Q: The target is a bacterial NIPSNAP domain-containing protein, with this sequence: MRQPAPFFLVRAAPRDAVREEFLRWVRTVHLRDVRRIPGIAAIRWGVTPGGTMLALYQFEDAETVRSALESPQAAYARGTWERWIPHLEEFQVELFAAVEVSPAELSSN

The starting nanobody, numbered sequentially along its chain, is: ELQLVESGGGLVQAGGSLTVSCAASGRTSSIKYSGWSRQAPGKERELVAGIIELGITYYADSVKGRFTISRDNAKNTLYLQMNSLKPEDTAMYYCAATTSSLIRRPSPENFGYWGQGTQVTVSG

Folding the sequences together gives this model.
């Protein structure tokens, strides 16, 4: 049984005035920068009806998280957020250690 | 209980440099966002620099390019390096932190834990 690798959740709610520019930056700059980070296996992301960006960055495994976050590519990606922080109503990042729940475990509730 | 203690304030001439430090103790692993605010007499408290757990930083326009926030996780210490100091930088400087991963627009309201402050006075 494969152990689930950690993932990174990023949530950012821009002010209305900058929403279009921010989301364009996410699509054309930020996500490409994240793809260059060694140890990122997959990216899922979207935008809520209210304009909140939500992204999940899947790591290859737990052992690569530190080296990925300490990489020059990760440092560059983090640095590009600085211009946006004053224009976000909300910003949230969390590292999750995922645990798989089997269908049998779910039905026992 | 999370506690924050500032040090390193003092008197410095305009154009000079100064580093202030903030030692954190207690529940330090719970810190998600920390920063430096300042309050000059007759003014409201202003967040001048912040840093989230991952290292993303914020600087107020009035200090950008002159101040650098950093932290030493091994020592649980937050630093503010202040260069090219001006008389208008004179204020009480407070270290602040929150255990909430949710960060709203950069302001003192994000923080629930505060130090006692260290005075920085810039003459000239």
């Amino acid at each position: 049984m494969r152990q689930p690798a950690p993932f990174f959740l990023v949530r950012a709610a821009p002010r209305d005035a900058v929403r279009e520019e921010f989301l364009r930056w996410v699509r054309t700059v930020h996500l490409r920068d994240v793809r260059r980070i060694p140890g990122i296996a997959a990216i899922r992301w979207g935008v809520t009806p209210g304009g909140t960006m939500l992204a999940l960055y899947q790591f290859e495994d737990a052992e690569t998280v530190r080296s990925a976050l300490e990489s020059p590519q990760a440092a560059y990606a983090r640095g590009t957020w600085e211009r946006w922080i004053p224009h976000l109503e909300e910003f949230q990042v969390e590292l999750f250690a995922a645990v798989e729940v089997s269908p049998a475990e779910l039905s026992s509730n | 209980e999370l506690q924050l203690v500032e040090s390193g304030g003092g008197l410095v001439q305009a154009g000079g440099s100064l580093t202030v430090s903030c030692a954190a103790s207690g529940r330090t692993s719970s810190i998600k966002y920390s920063g430096w605010s300042r309050q000059a007499p007759g003014k409201e408290r202003e967040l001048v620099a912040g840093i989230i757990e991952l290292g993303i930083t914020y600087y107020a326009d009035s200090v950008k390019g002159r101040f650098t926030i950093s932290r030493d996780n091994a020592k649980n210490t937050l630093y503010l390096q202040m260069n090219s100091l001006k008389p208008e930088d004179t204020a009480m400087y407070y270290c602040a932190a929150t255990t909430s991963s949710l960060i709203r627009r950069p302001s003192p309201e994000n923080f629930g834990y505060w130090g006692q402050g260290t005075q920085v006075t810039v003459s000239g």

A: All structures and binding effects discussed here come from prediction, and none from measurement.

Q: With the starting nanobody as the reference, what does I103L in CDR3 do?

A: It gives a predicted loss. The backbone hydrogen bond to target F91 survives, but binder L54 loses contact with target V93, and binder Y58 with target P86. Leucine branches farther from the backbone than isoleucine, which may shift how the nanobody sits.

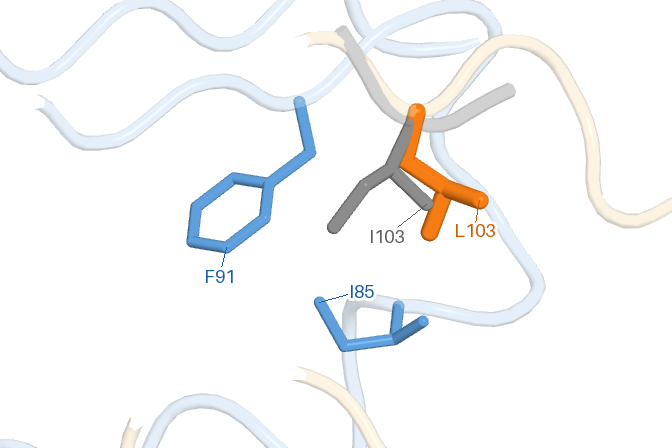
I103L beside target I85 and F91, with the old side chain gray, the new one orange and target residues blue. Throughout, dashed lines are the polar contacts of just the one model drawn; the text follows the consensus of the predictions, so the two can differ.

Q: What about P106W, farther along that loop?

A: Predicted binding stays about the same, so the reference keeps proline. Proline rests against target I85 and P86, whereas tryptophan lies against I85 and F91 and hydrogen-bonds to the I85 backbone. Packing on target E90 also passes from binder L102 to R104. These exchanges seem to cancel out.

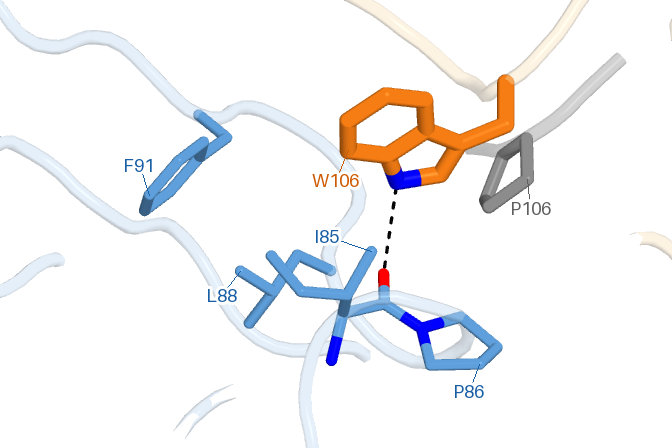
P106W with target I85, P86, L88 and F91.

Q: How does S101N in CDR3 fare?

A: The modelled interaction gets weaker. Serine hydrogen-bonds to target Q92 and E94, while asparagine keeps only the bond to E94. The short hydroxyl side chain probably fits between these polar partners better than a longer amide.

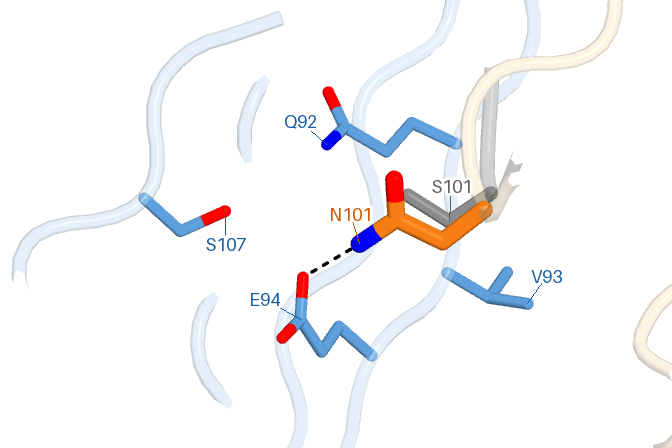
S101N near target Q92, V93 and E94.

Q: And methionine at 103, I103M?

A: This design is predicted to bind worse. Isoleucine pairs its backbone with that of target F91, but the methionine design cannot be placed reliably, so there are no new contacts to explain the loss.

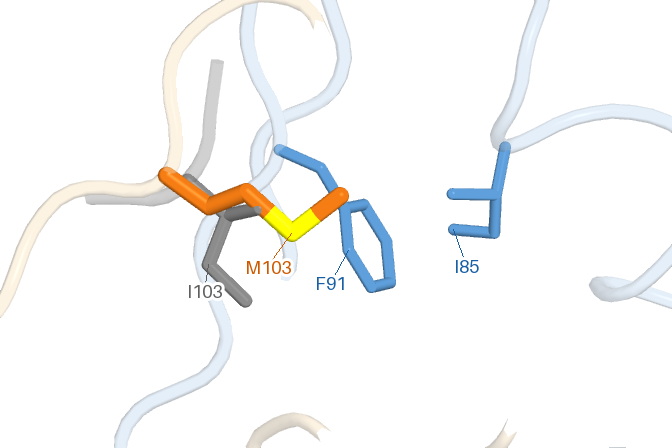
I103M alongside target I85 and F91.

Q: What happens with a charge there, I103R?

A: Predicted affinity falls sharply. The modelled arrangement is too uncertain to say whether the backbone bond to target F91 persists. A long, charged side chain may be a poor substitute for a compact hydrophobic one where the two backbones meet.

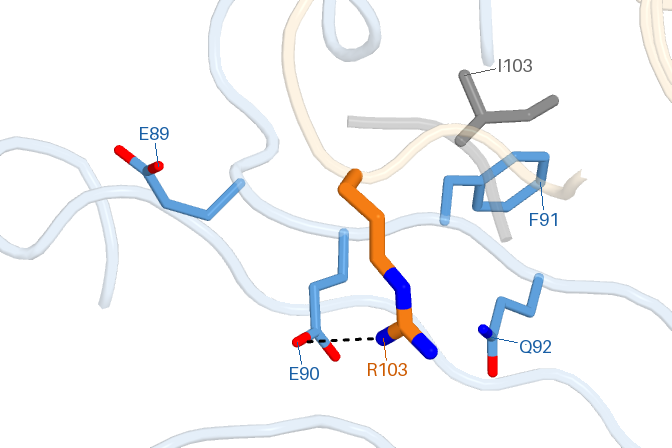
I103R with target E89, E90, F91 and Q92.

Q: Moving to CDR2, what comes of Y58T?

A: A large predicted loss. The tyrosine lies against target P86, and aromatic rings often pair well with proline. Threonine is plausibly too short to do that job, though this design yields no trustworthy geometry to confirm it.

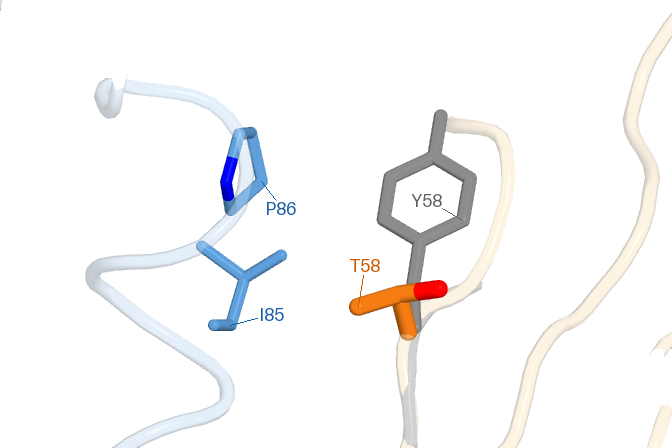
Y58T next to target I85 and P86.

Q: How does L54F, also in CDR2, compare?

A: It is predicted to bind better and becomes the reference. Leucine touches target F8 and V93 and makes a backbone hydrogen bond to R78. Phenylalanine keeps all of that and extends to target E94 and L95, while binder Y59 gains contact with target E82. The broader ring appears to cover more of the target's strand surface.

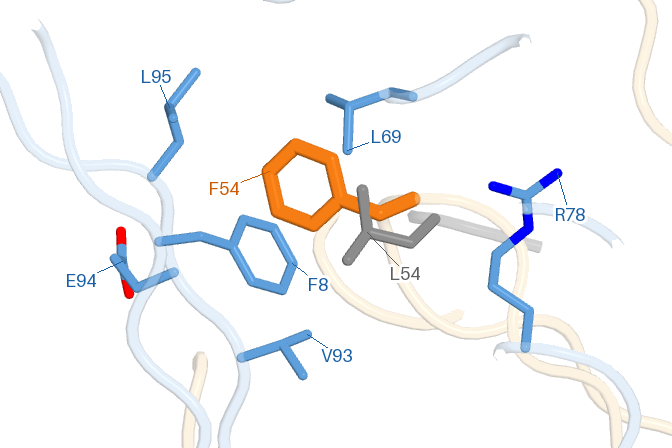
L54F among target F8, L69, R78, V93, E94 and L95.

Q: With F54 in place, what does I103L do?

A: It is expected to hurt here too. The backbone bond to target F91 holds, and binder I52 and R105 gain packing on target I85 and E89, respectively. However, binder Y58 and P106 both come away from target P86. The Y58 contact disappears in both leucine designs, suggesting that the shape of residue 103 helps position other parts of the interface.

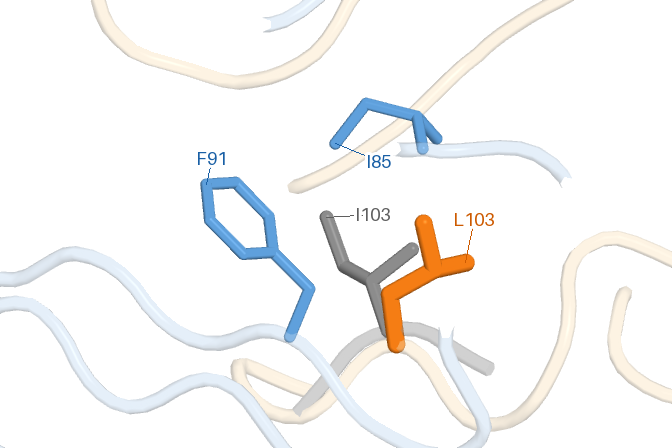
I103L shown with target I85 and F91.

Q: What is the effect of S101D?

A: The modelled interaction gets much weaker. Serine's hydrogen-bond partners are target Q92 and E94, so aspartate would bring a negative charge close to a glutamate while removing a hydrogen-bond donor. Repulsion is a reasonable inference, but no dependable structure is available for this design.

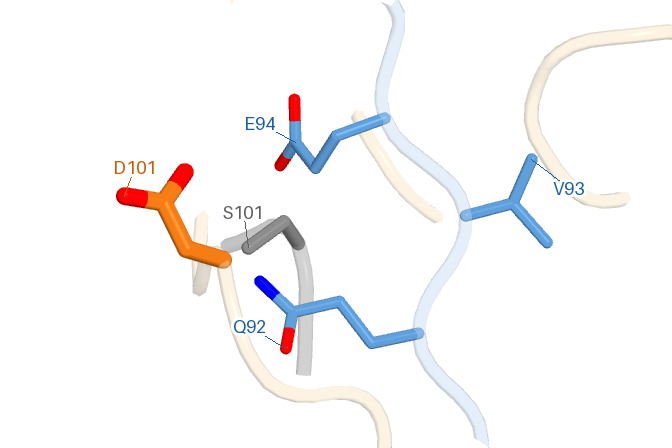
S101D beside target Q92, V93 and E94.

Q: Back in CDR2, how does I56L turn out?

A: Predicted affinity falls. Isoleucine sits against target R78, W81, I85 and F91, and leucine trades W81 for E82. Target E82 also gains a hydrogen bond from the backbone of binder T57 but loses contact with binder Y59. Exchanging an aromatic neighbor for an acidic one probably suits a hydrophobic side chain poorly.

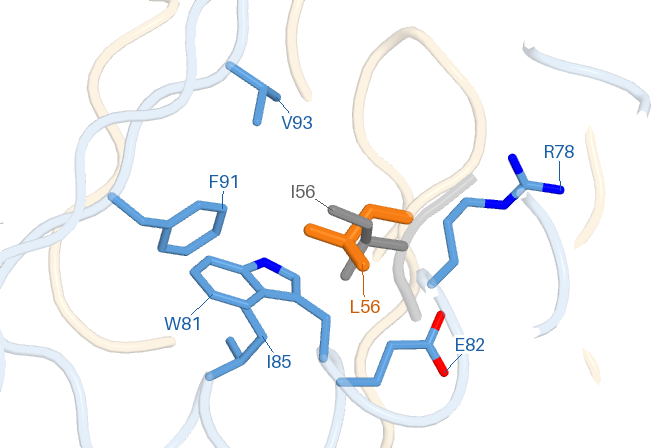
I56L among target R78, W81, E82, I85 and F91.

Q: And I56F at the same position?

A: That gives a large predicted gain, and the reference now carries L54F+I56F. Phenylalanine retains target R78, W81 and F91, gives up I85, and reaches F8 and V93. Its ring seems to fill an aromatic-rich pocket between the target's helix and strands, adjoining the surface that binder F54 covers.

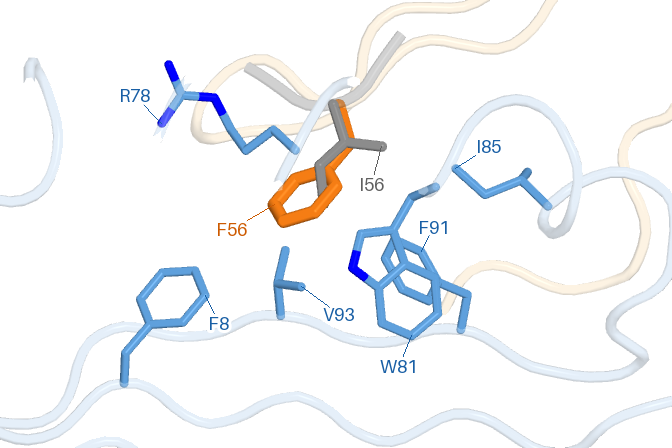
I56F surrounded by target F8, R78, W81, I85, F91 and V93.

Q: What does R105Y do in CDR3?

A: The change is expected to hurt. Arginine forms a salt bridge with target E89 and lies against both E89 and R15, although R15 shares its positive charge. Tyrosine preserves only the backbone hydrogen bond to E89. Binder F56 also shifts from target F8 to I85, so the cost may come partly from disturbing that pocket.

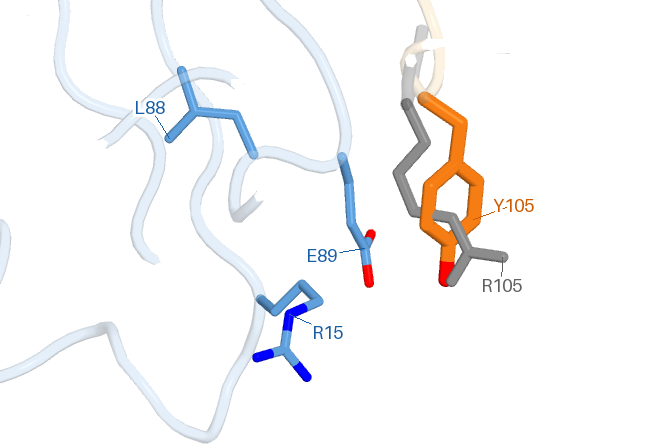
R105Y near target R15, L88 and E89.

Q: What about tryptophan instead, R105W?

A: It is predicted to bind far worse. The backbone bond to target E89 remains, but the salt bridge goes and the ring settles on target I85 and P86. Binder P106 loses its contacts with those same residues, and binder I103 no longer rests on target F91. Tryptophan appears to displace its own neighbors.

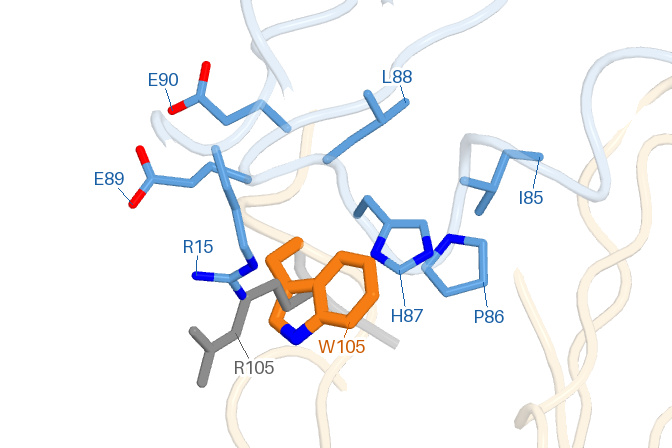
R105W with target R15, I85, P86 and E89.

Q: How does F56W compare with the reference?

A: The modelled interaction gets weaker. Tryptophan touches everything phenylalanine does and adds target I85, but binder F54 loses target V93. The larger ring may crowd the shared pocket, so touching more residues need not mean fitting better.

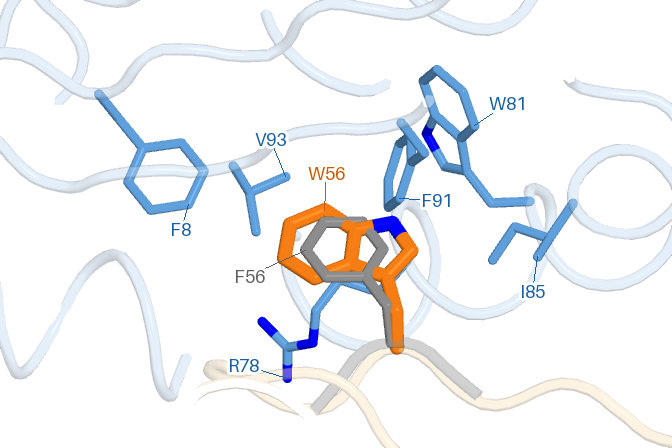
F56W amid target F8, R78, W81, I85, F91 and V93.

Q: And proline there, F56P?

A: The result is a predicted loss. Proline meets target W81, I85 and F91 but no longer reaches F8, R78 or V93. Binder F54 also loses its backbone bond to target R78 and its contacts with V93 and E94. Proline probably underfills the pocket, and its constrained backbone may reshape CDR2.

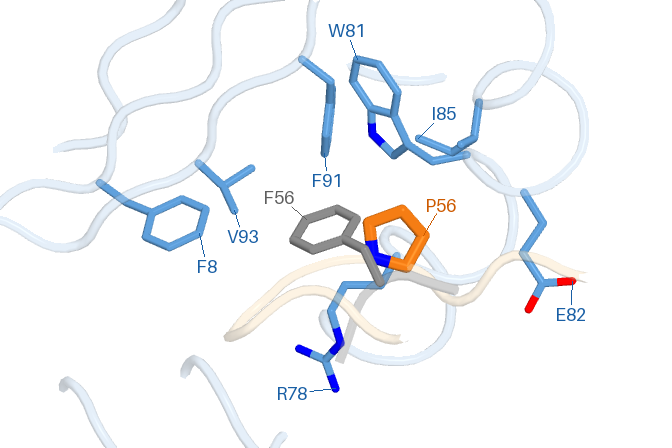
F56P with target F8, R78, W81, I85, F91 and V93.

Q: What if the side chain at 105 is removed, with R105G?

A: Predicted affinity is essentially unchanged, and the reference keeps arginine. Glycine retains the backbone hydrogen bond to target E89 while shedding the salt bridge, the packing and the like-charge approach to target R15. Arginine's attraction and repulsion may roughly balance. This also suggests that the aromatic replacements suffer more from their bulk than from the missing salt bridge.

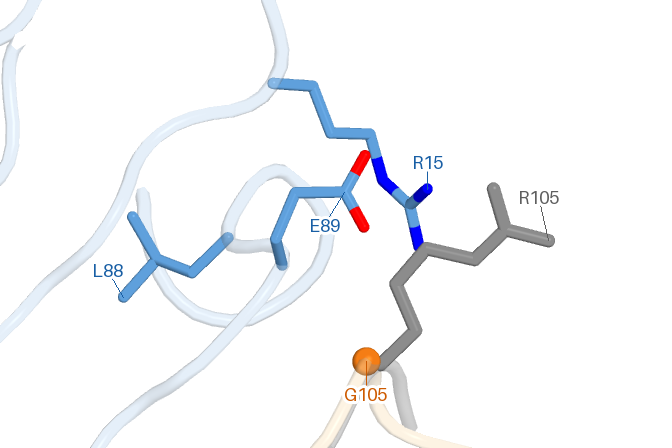
R105G alongside target R15, L88 and E89.

Q: How does F54W fare?

A: It is predicted to bind worse. In the current reference, phenylalanine contacts target F8, L69, V93, E94 and L95. Tryptophan keeps F8, L69, L95 and the backbone bond to R78, but leaves V93 and E94. The bigger ring apparently cannot lie as closely along that strand.

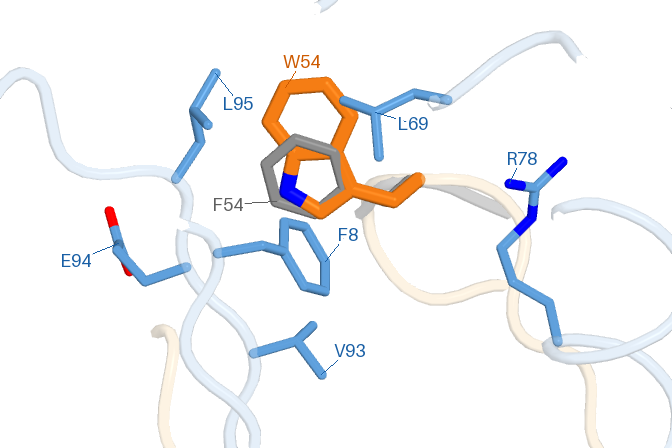
F54W beside target F8, L69, R78, V93, E94 and L95.

Q: What follows from L102N in CDR3?

A: Predicted affinity falls. Leucine leans on target E90, whereas asparagine only grazes E90 and R11, and neighboring binder S101 loses its hydrogen bond to target Q92. Leucine may steady this stretch by resting on the nonpolar part of the glutamate side chain.

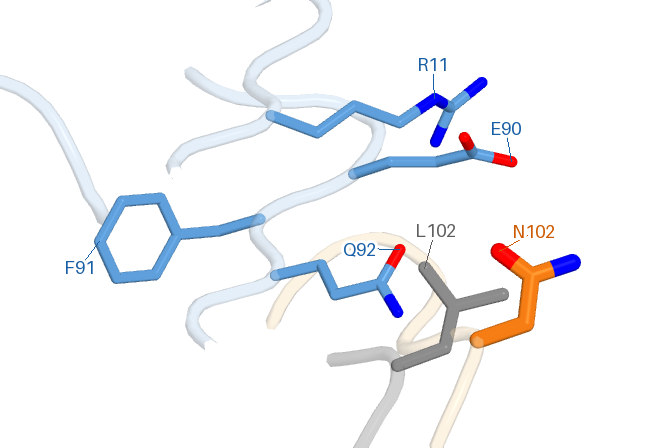
L102N near target R11, E90, F91 and Q92.

Q: And I52N in CDR2?

A: It is expected to help, and this design becomes the reference. Isoleucine sits against target F91, while asparagine makes only glancing contact with F91 and V93. Binder L102 gains packing on target Q92, and binder I103 loses its packing on F91. These contacts do not clearly explain the predicted gain.

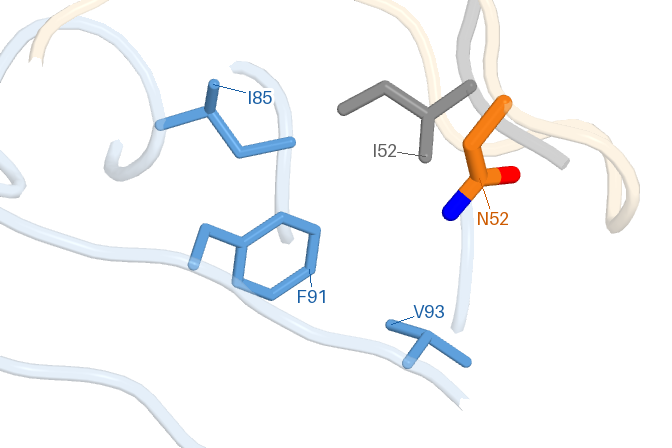
I52N with target I85, F91 and V93.

Q: Which design comes out best overall?

A: The one carrying I52N+L54F+I56F, which is predicted to bind far better than the start and has a confidently modelled interface. Its sequence is: ELQLVESGGGLVQAGGSLTVSCAASGRTSSIKYSGWSRQAPGKERELVAGINEFGFTYYADSVKGRFTISRDNAKNTLYLQMNSLKPEDTAMYYCAATTSSLIRRPSPENFGYWGQGTQVTVSG

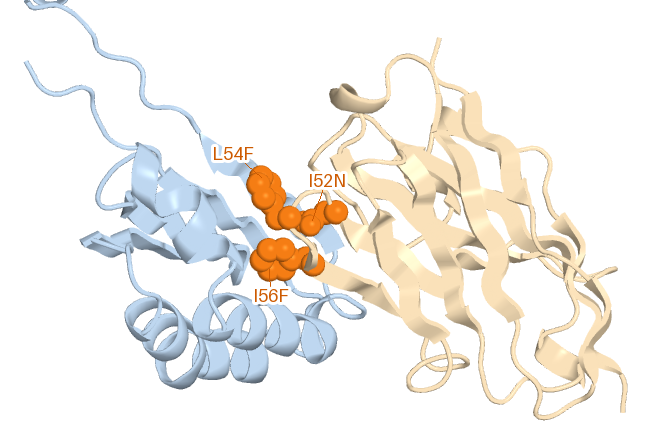
The whole final complex, with the target pale blue, the binder pale orange and side chains that differ from the start as orange spheres.

Q: What does this target want from a binder?

A: The predictions favor aromatic packing from CDR2 together with backbone pairing from CDR3. Phenylalanine is the preferred side chain among those tried at binder 54 and 56. F54 covers target F8, L69 and the strand from V93 to L95, while F56, which brings the larger predicted gain, sits among target F8, R78, W81, F91 and V93. Binder Y58 is worth keeping against target I85 and P86, and nearby binder T57 and Y59 meet target E82. At binder 52, asparagine is favored over isoleucine for reasons that remain unclear.

In CDR3, the backbones of binder 103 and 105 pair with target F91 and E89. The predictions favor isoleucine at 103, a small hydroxyl at 101 for target Q92 and E94, and leucine at 102 against target E90 and Q92. Binder R104 forms a salt bridge with target E90, though no change tests its worth. There is some freedom at binder 105, which accepts glycine, and at 106, which accepts tryptophan.

On the binder, the predictions argue against leucine or tryptophan at 54 and 56, proline at 56, threonine at 58, asparagine at 101 or 102, leucine or methionine at 103, and bulky aromatics at 105. They argue strongly against aspartate at 101, beside target E94, and arginine at 103.